The target is a STAS/SEC14 domain-containing protein from Desulfobacteraceae bacterium IS3.

Target sequence: MQRIAENEFYSIKMDEKKNRMYLTMSGYWKKASDFPNFMEDMRKALKQISKGFTILVTIVNMKVPSDEIAELHTKAQIECVQAGLRKTAEIVPSAMLRLSTKRMSQQSGMTMKQFDNPQEAETWLDQQAK

Starting minibinder: MSLVEDIKEAIEHYKEIKEHPEGYAPSKVFSAEETIEFLKEQIKKIAGDPEKVIEVLKELYELYKENPEVAKELLKVAKEGIEEALS

Structure prediction before any mutation:
């Protein structure tokens, strides 16, 4: 597994064998200007994937974002879809966040399913990669 | 997350909306109205559990120290949720 980025607020890792990106996000994201490298880091990962890739998103201790941050995350999702994203599995512990991320996926066209369990999410993604 | 953690998150989100309304358009991410409805729904689910109700009241008391007007609004919502659950 290759590490693309890692800091207090997010990490991006790639598993070339599975053609899978692992995105972890945490904390309170208030302003897009506080995360100037987020899109660049996502694009680094996208340059290393093949079409039909999958993503596992893990949300840890994150609050419902501002409109500005929701726009940033939606932009990232659109770029993933344009790069050939097949399916996304999300692990989101907050009920409010689950509703928010569902709205974002509808806006971006990203197809996603939410799970409580990382093994369940991985199994589902393995089935989708076929 | 537990129901009480969902309630605490909703309380914090409502406070954030009221203190910084410019960042939270009604048609975007969880409006003030949606947050109130979500909060009332969760309070109805805990209305029969005195320990969970006490935890929520503690959270509202902490909010009252920082923003008494928002805390009063949310106390009214909590009261309405409990009354609806008991009716």
């Amino acid at each position: 597994m290759q590490r693309i980025a890692e800091n207090e607020f997010y990490s991006i890792k790639m598993d070339e064998k599975k053609n899978r990106m692992y995105l972890t996000m945490s904390g309170y994201w208030k302003k897009a200007s506080d995360f100037p490298n987020f899109m660049e880091d996502m694009r680094k990962a996208l340059k290393q994937i093949s079409k039909g890739f999958t993503i596992l998103v893990t949300i840890v201790n994150m609050k419902v974002p501002s409109d500005e941050i929701a726009e940033l995350h939606t932009k990232a999702q659109i770029e993933c879809v344009q790069a050939g994203l097949r399916k996304t599995a999300e692990i989101v512990p907050s009920a409010m966040l689950r509703l928010s991320t569902k709205r974002m996926s509808q806006q971006s066209g990203m197809t996603m399913k939410q799970f409580d369990n990382p093994q369940e999410a991985e199994t589902w993604l393995d089935q989708q990669a076929k | 997350m537990s129901l009480v953690e969902d309630i605490k998150e909703a309380i914090e989100h409502y406070k954030e909306i009221k203190e910084h309304p410019e960042g939270y358009a009604p048609s975007k991410v969880f409006s003030a109205e949606e947050t109130i409805e979500f909060l009332k729904e969760q309070i109805k689910k805990i209305a029969g559990d005195p320990e969970k109700v006490i935890e929520v009241l503690k959270e509202l008391y902490e909010l009252y120290k920082e923003n008494p007007e928002v805390a009063k609004e949310l106390l009214k919502v909590a009261k309405e949720g409990i009354e609806e659950a008991l009716s």

All the structures and outcomes here are computed predictions, and none has been checked in the lab.

The first variant combined Glu9Met, in the binder's first helix, with Tyr24Met, in the following loop. Glu9 had hydrogen-bonded to the target's Ser94, while Tyr24 had hydrogen-bonded to the target's Tyr28 and rested against its Ser66. Predicted binding paralleled the starting design, which remained the current lead. Met9 lay against the target's Val64, Ser94, Met96 and Leu97, but Met24 found no lasting partner, and the binder's Gly23 and Ala25 lost backbone bonds to target Asp67. Gains and losses may have cancelled.

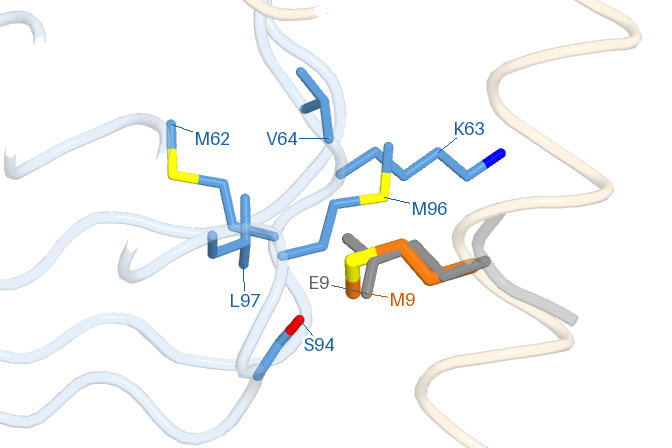
Glu9Met near the target's Val64, Ser94, Met96 and Leu97, with the old side chain gray, the new one orange and target residues blue. The close-ups each come from a single predicted structure, whose polar contacts are dashed; only those that persist from model to model count as bonds in the text.

Next came Ala10Arg and Glu34Asp. Ala10 had grazed the target's Met96, and Glu34, in the second helix, had formed a salt bridge with its Arg103. With these edits, the binder was expected to bind less tightly. No reliable complex emerged, but arginine may be too bulky beside Met96, or the shorter aspartate may fall short of Arg103.

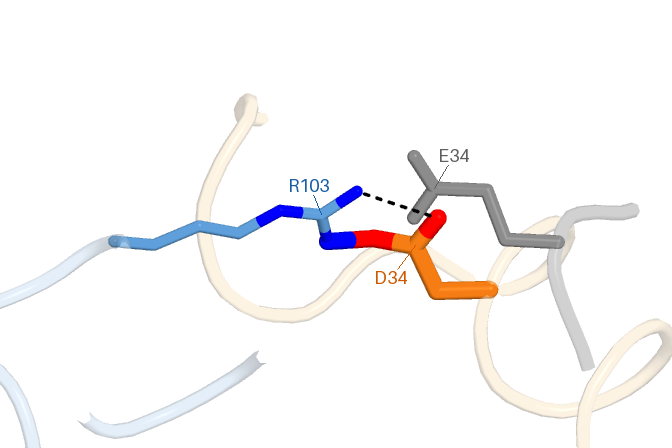
Glu34Asp beside the target's Arg103.

Ser27Gly and Val29Gly both removed side chains from the loop. Ser27 had no consistent contact, and Val29's backbone had bonded to the target's Asp67. Computed affinity turned out higher, and this variant became the current lead. Gly29's backbone bonded to target Arg103 instead, and the binder's Phe30 reached target Val64. Glycine permits backbone angles that other residues resist, so either edit may have helped the loop settle.

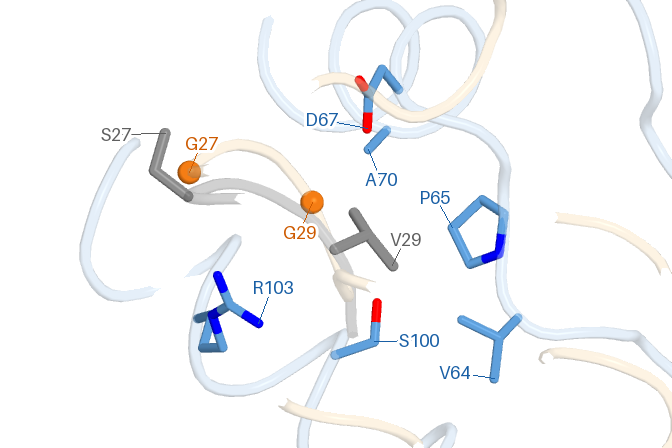
Val29Gly and Ser27Gly, with target residues including Val64, Asp67 and Arg103.

Ala25Leu enlarged a loop residue whose backbone bonded to the target's Asp67. The variant's modelled binding matched the current lead, and the edit was not kept. Leu25 made the same bond, and the binder's Lys28 added a backbone bond to target Arg103. A contact through the main chain probably depends little on the side chain.

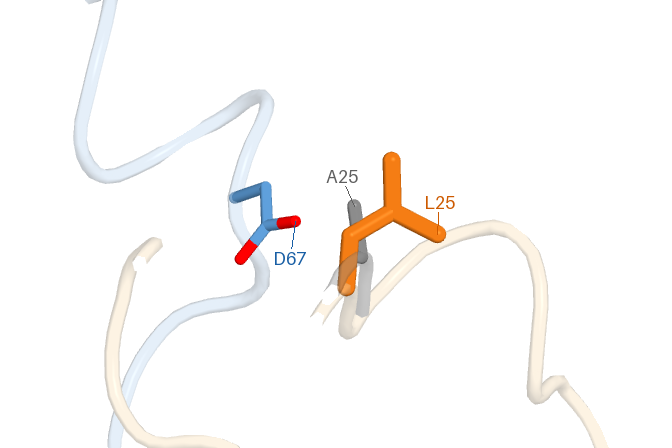
Ala25Leu beside the target's Asp67.

Asp6Arg and Lys28Arg followed. Asp6, in the first helix, had brushed the target's Ala95, and the loop's Lys28 had lightly touched its Asp67 and Glu71. The binder was predicted to bind far less tightly, and could not be placed with confidence. Those faint contacts do not explain the drop, though reversing the charge at position 6 was the more drastic chemical change.

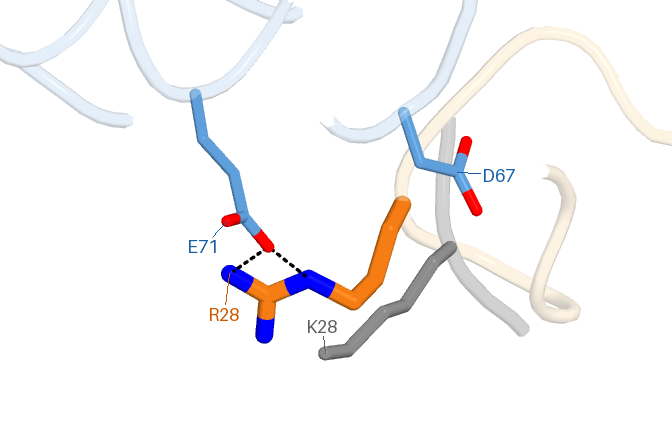
Lys28Arg near the target's Asp67 and Glu71.

Ala10Gly and Phe30Tyr altered two neighbors of the target's Met96. Ala10 had sat against it, while the loop's Phe30 had also touched target Val64 and Leu99. Predicted affinity came out lower. Gly10 hardly reached Met96, and Tyr30 lost Leu99. Glycine can loosen a helix, and a hydroxyl may sit poorly on a greasy patch, so either could have been responsible.

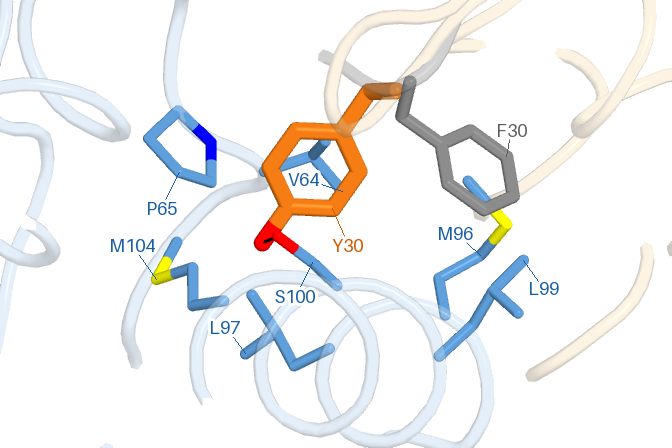
Phe30Tyr among target residues including Val64, Met96 and Leu99.

The next variant paired Glu16Gln, in the first helix, with Tyr24His. Glu16 had hydrogen-bonded to the target's Tyr28, and Tyr24 had leaned on its Ser66. In the prediction, it underperformed the current lead. With no dependable binding geometry to inspect, the cause stayed unclear.

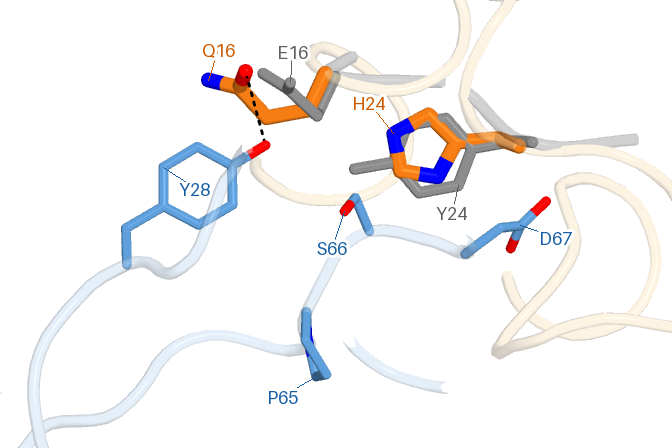
Tyr24His and Glu16Gln near the target's Tyr28, Pro65, Ser66 and Asp67.

Glu12Arg and Phe38Leu changed a residue in each of the first two helices. Glu12 had formed a salt bridge with the target's Lys63, and Phe38 had covered its Ala95, Met96 and Leu99. The binder was expected to bind far more weakly, and no convincing arrangement was found. Arginine would put like charges together and leucine would offer less nonpolar surface, both plausible costs.

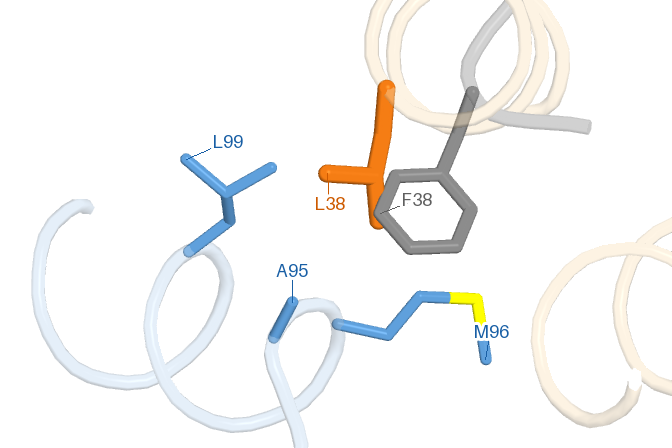
Phe38Leu near the target's Ala95, Met96 and Leu99.

Ala10Ser added a hydroxyl to the small side chain against the target's Met96. Computed affinity was essentially unchanged, so alanine stayed. Ser10 kept the contact, suggesting that this spot accepts slight polarity in a side chain of similar size.

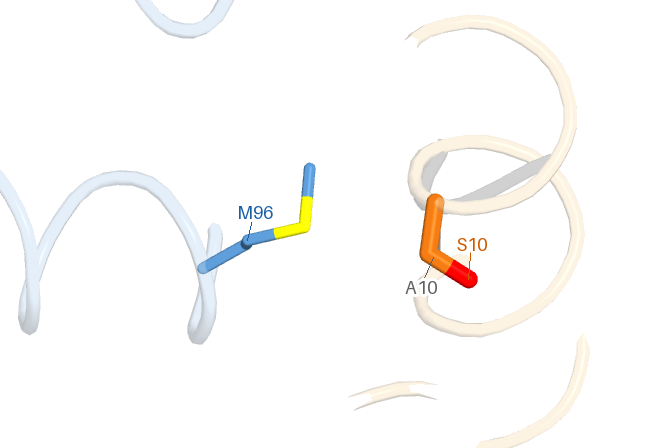
Ala10Ser beside the target's Met96.

Glu9Asp came with Tyr24Thr. Glu9 had bonded to the target's Ser94 and touched its Met96, and Tyr24 had rested on its Ser66. Predicted binding was on a par with the current lead, and neither edit was retained. Asp9 kept the Ser94 bond, Thr24 met target Lys31, and the loop rearranged its backbone bonds to target Asp67. Neither original side chain appeared indispensable.

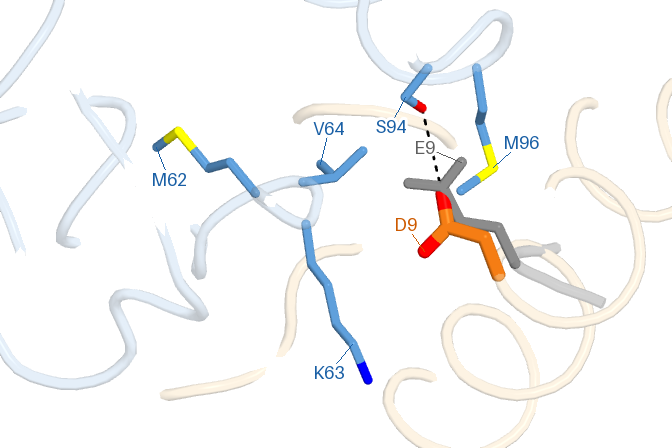
Glu9Asp near the target's Val64, Ser94 and Met96.

Pro26Leu and Phe30Met returned to the loop. Pro26 had made no regular contact, whereas Phe30 had lain against the target's Val64, Met96 and Leu99. The binder was predicted to bind far more tightly, making this variant the current lead. Met30 retained Met96 and Leu99. Leu26 nestled against target Asp67 and bonded to it through the backbone, as did the binder's Gly27 and Lys28. Replacing proline frees a backbone NH, and flexible methionine may fit better than a rigid ring, but their contributions could not be separated.

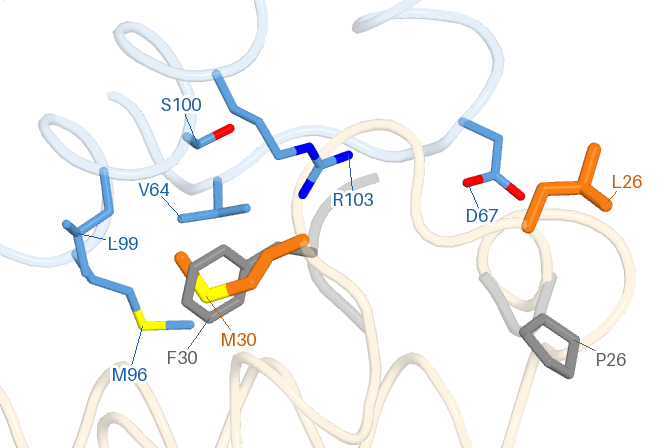
Phe30Met and Pro26Leu, with target residues including Asp67, Met96 and Leu99.

Met30Asn then put a short, polar side chain where methionine had met the target's Met96 and Leu99. Modelled affinity fell sharply. Asn30 touched target Val64 and Met96 and hydrogen-bonded to Ser100, but it lost Leu99, and the loop gave up backbone bonds to target Asp67 and Arg103. The new hydrogen bond apparently could not repay the cost of putting an amide on this nonpolar patch.

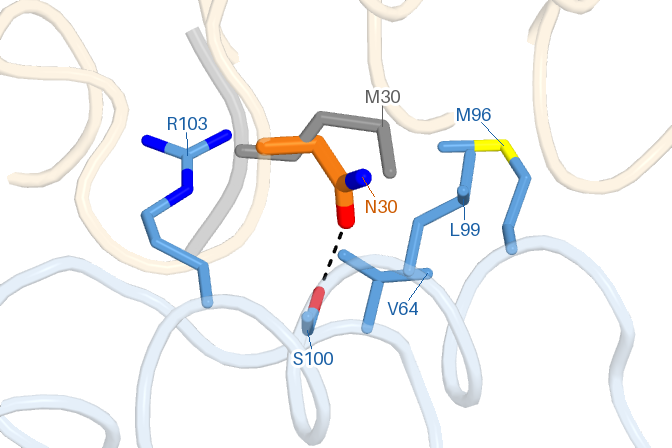
Met30Asn among the target's Val64, Met96, Leu99, Ser100 and Arg103.

Glu16His was paired with Phe38Pro. Glu16 by then had no persistent contact, while Phe38 still covered the target's Ala95, Met96 and Leu99. The variant's predicted binding fell far short of the current lead. His16 reached target Tyr28 and Lys63, but Pro38 held only Met96. Proline removes the aromatic ring and tends to disrupt helices, making it the likelier culprit.

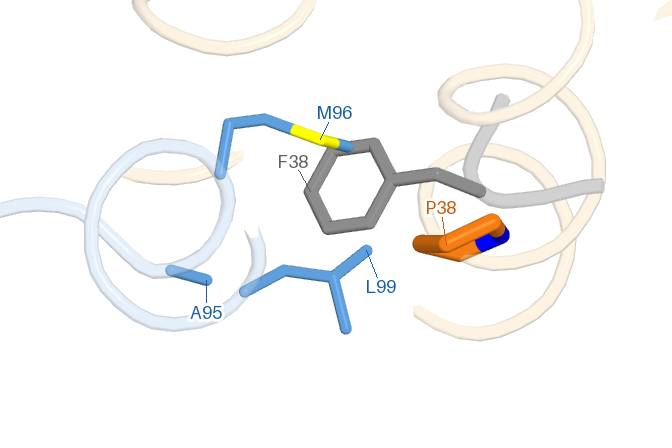
Phe38Pro near the target's Ala95, Met96 and Leu99.

Glu9Met reappeared, this time alone, replacing the glutamate that bonded to the target's Ser94 and touched its Met96. The binder was expected to bind more tightly, and the edit joined the current lead. Met9 fitted against target Val64, Met96 and Leu97, a nonpolar cluster that probably suits it better than a charged residue. The binder's Asp6 took over bonding to Ser94, and its Met1 gained a backbone bond to target Pro93. Earlier, Tyr24Met or the original loop may have masked this benefit.

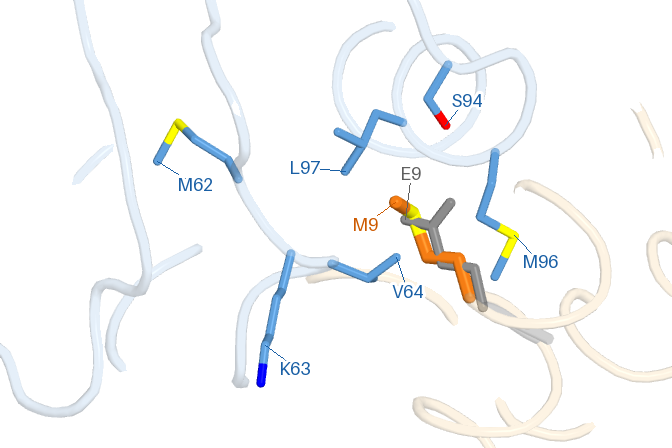
Glu9Met near the target's Val64, Ser94, Met96 and Leu97.

Ala10Glu and Glu34Gln added one negative charge and removed another. Ala10 had adjoined the target's Met96, and Glu34 had paired with its Arg103. Computed affinity turned out far lower. Glu10 still touched Met96, but Gln34 only skimmed Arg103, and the binder's Asp6 and Met9 lost some of their contacts. The missing salt bridge, a larger charged residue beside Met96, or both could account for this.

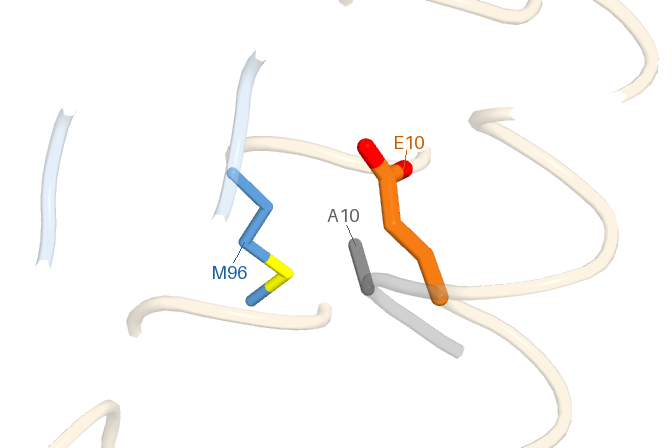
Ala10Glu beside the target's Met96.

Met1Tyr and Met9Ser replaced the methionines near the start of the binder. Met1 had touched the target's Ser94 and bonded backbone to backbone with its Pro93, while Met9 had lain against its Val64, Met96 and Leu97. The variant was predicted to underperform the current lead. Tyr1 contacted Pro93 and Ser94 without that bond, and Ser9 scarcely reached Met96. Serine was probably too small to cover the cluster, though Tyr1 may have contributed.

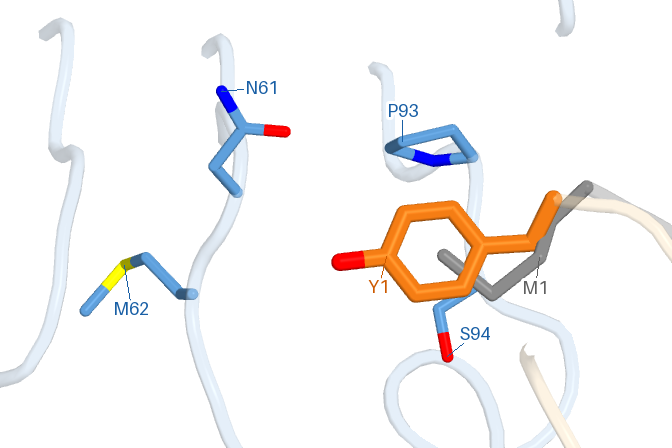
Met1Tyr near the target's Pro93 and Ser94.

The best design overall carried Glu9Met, Pro26Leu, Ser27Gly, Val29Gly and Phe30Met. It had a confidently modelled interface and was predicted to bind far better than the starting design.

Final sequence: MSLVEDIKMAIEHYKEIKEHPEGYALGKGMSAEETIEFLKEQIKKIAGDPEKVIEVLKELYELYKENPEVAKELLKVAKEGIEEALS

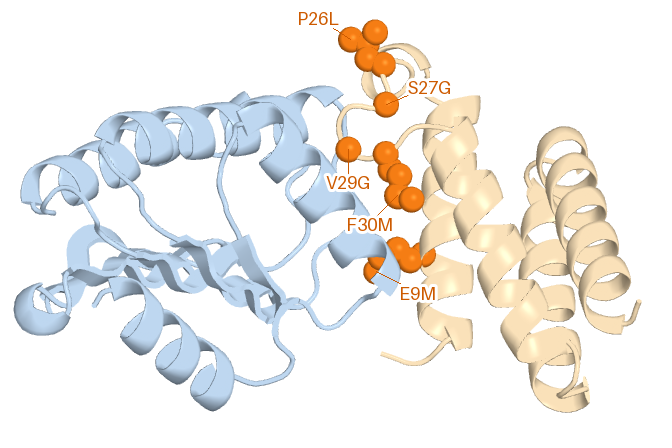
The final complex, with the target pale blue, the binder pale orange and side chains that differ from the start shown as orange spheres.

For this target, the predictions favor nonpolar cover around its Met96. The binder's Met9 reaches target Val64 and Leu97, while its Met30 and Phe38 extend to target Leu99, and a small alanine or serine suits binder position 10. The clearest evidence comes from single edits, which favored methionine over glutamate at position 9 and over asparagine at position 30.

The predictions also favor a loop, binder positions 23 to 29, that offers its backbone to the target's Asp67, Ser100 and Arg103, with leucine at 26 and glycines at 27 and 29. Around these regions, binder Asp6 bonds to target Ser94, and binder Glu12, Lys28 and Glu34 pair with target Lys63, Glu71 and Arg103, respectively.

The changes to avoid are polar groups at binder position 30, large charged residues or glycine at 10, losing the ring at 38, arginine at 6 or 12, and shortening or neutralizing Glu34. Apart from asparagine at 30, these were tried only alongside other edits, so their individual costs remain inferences.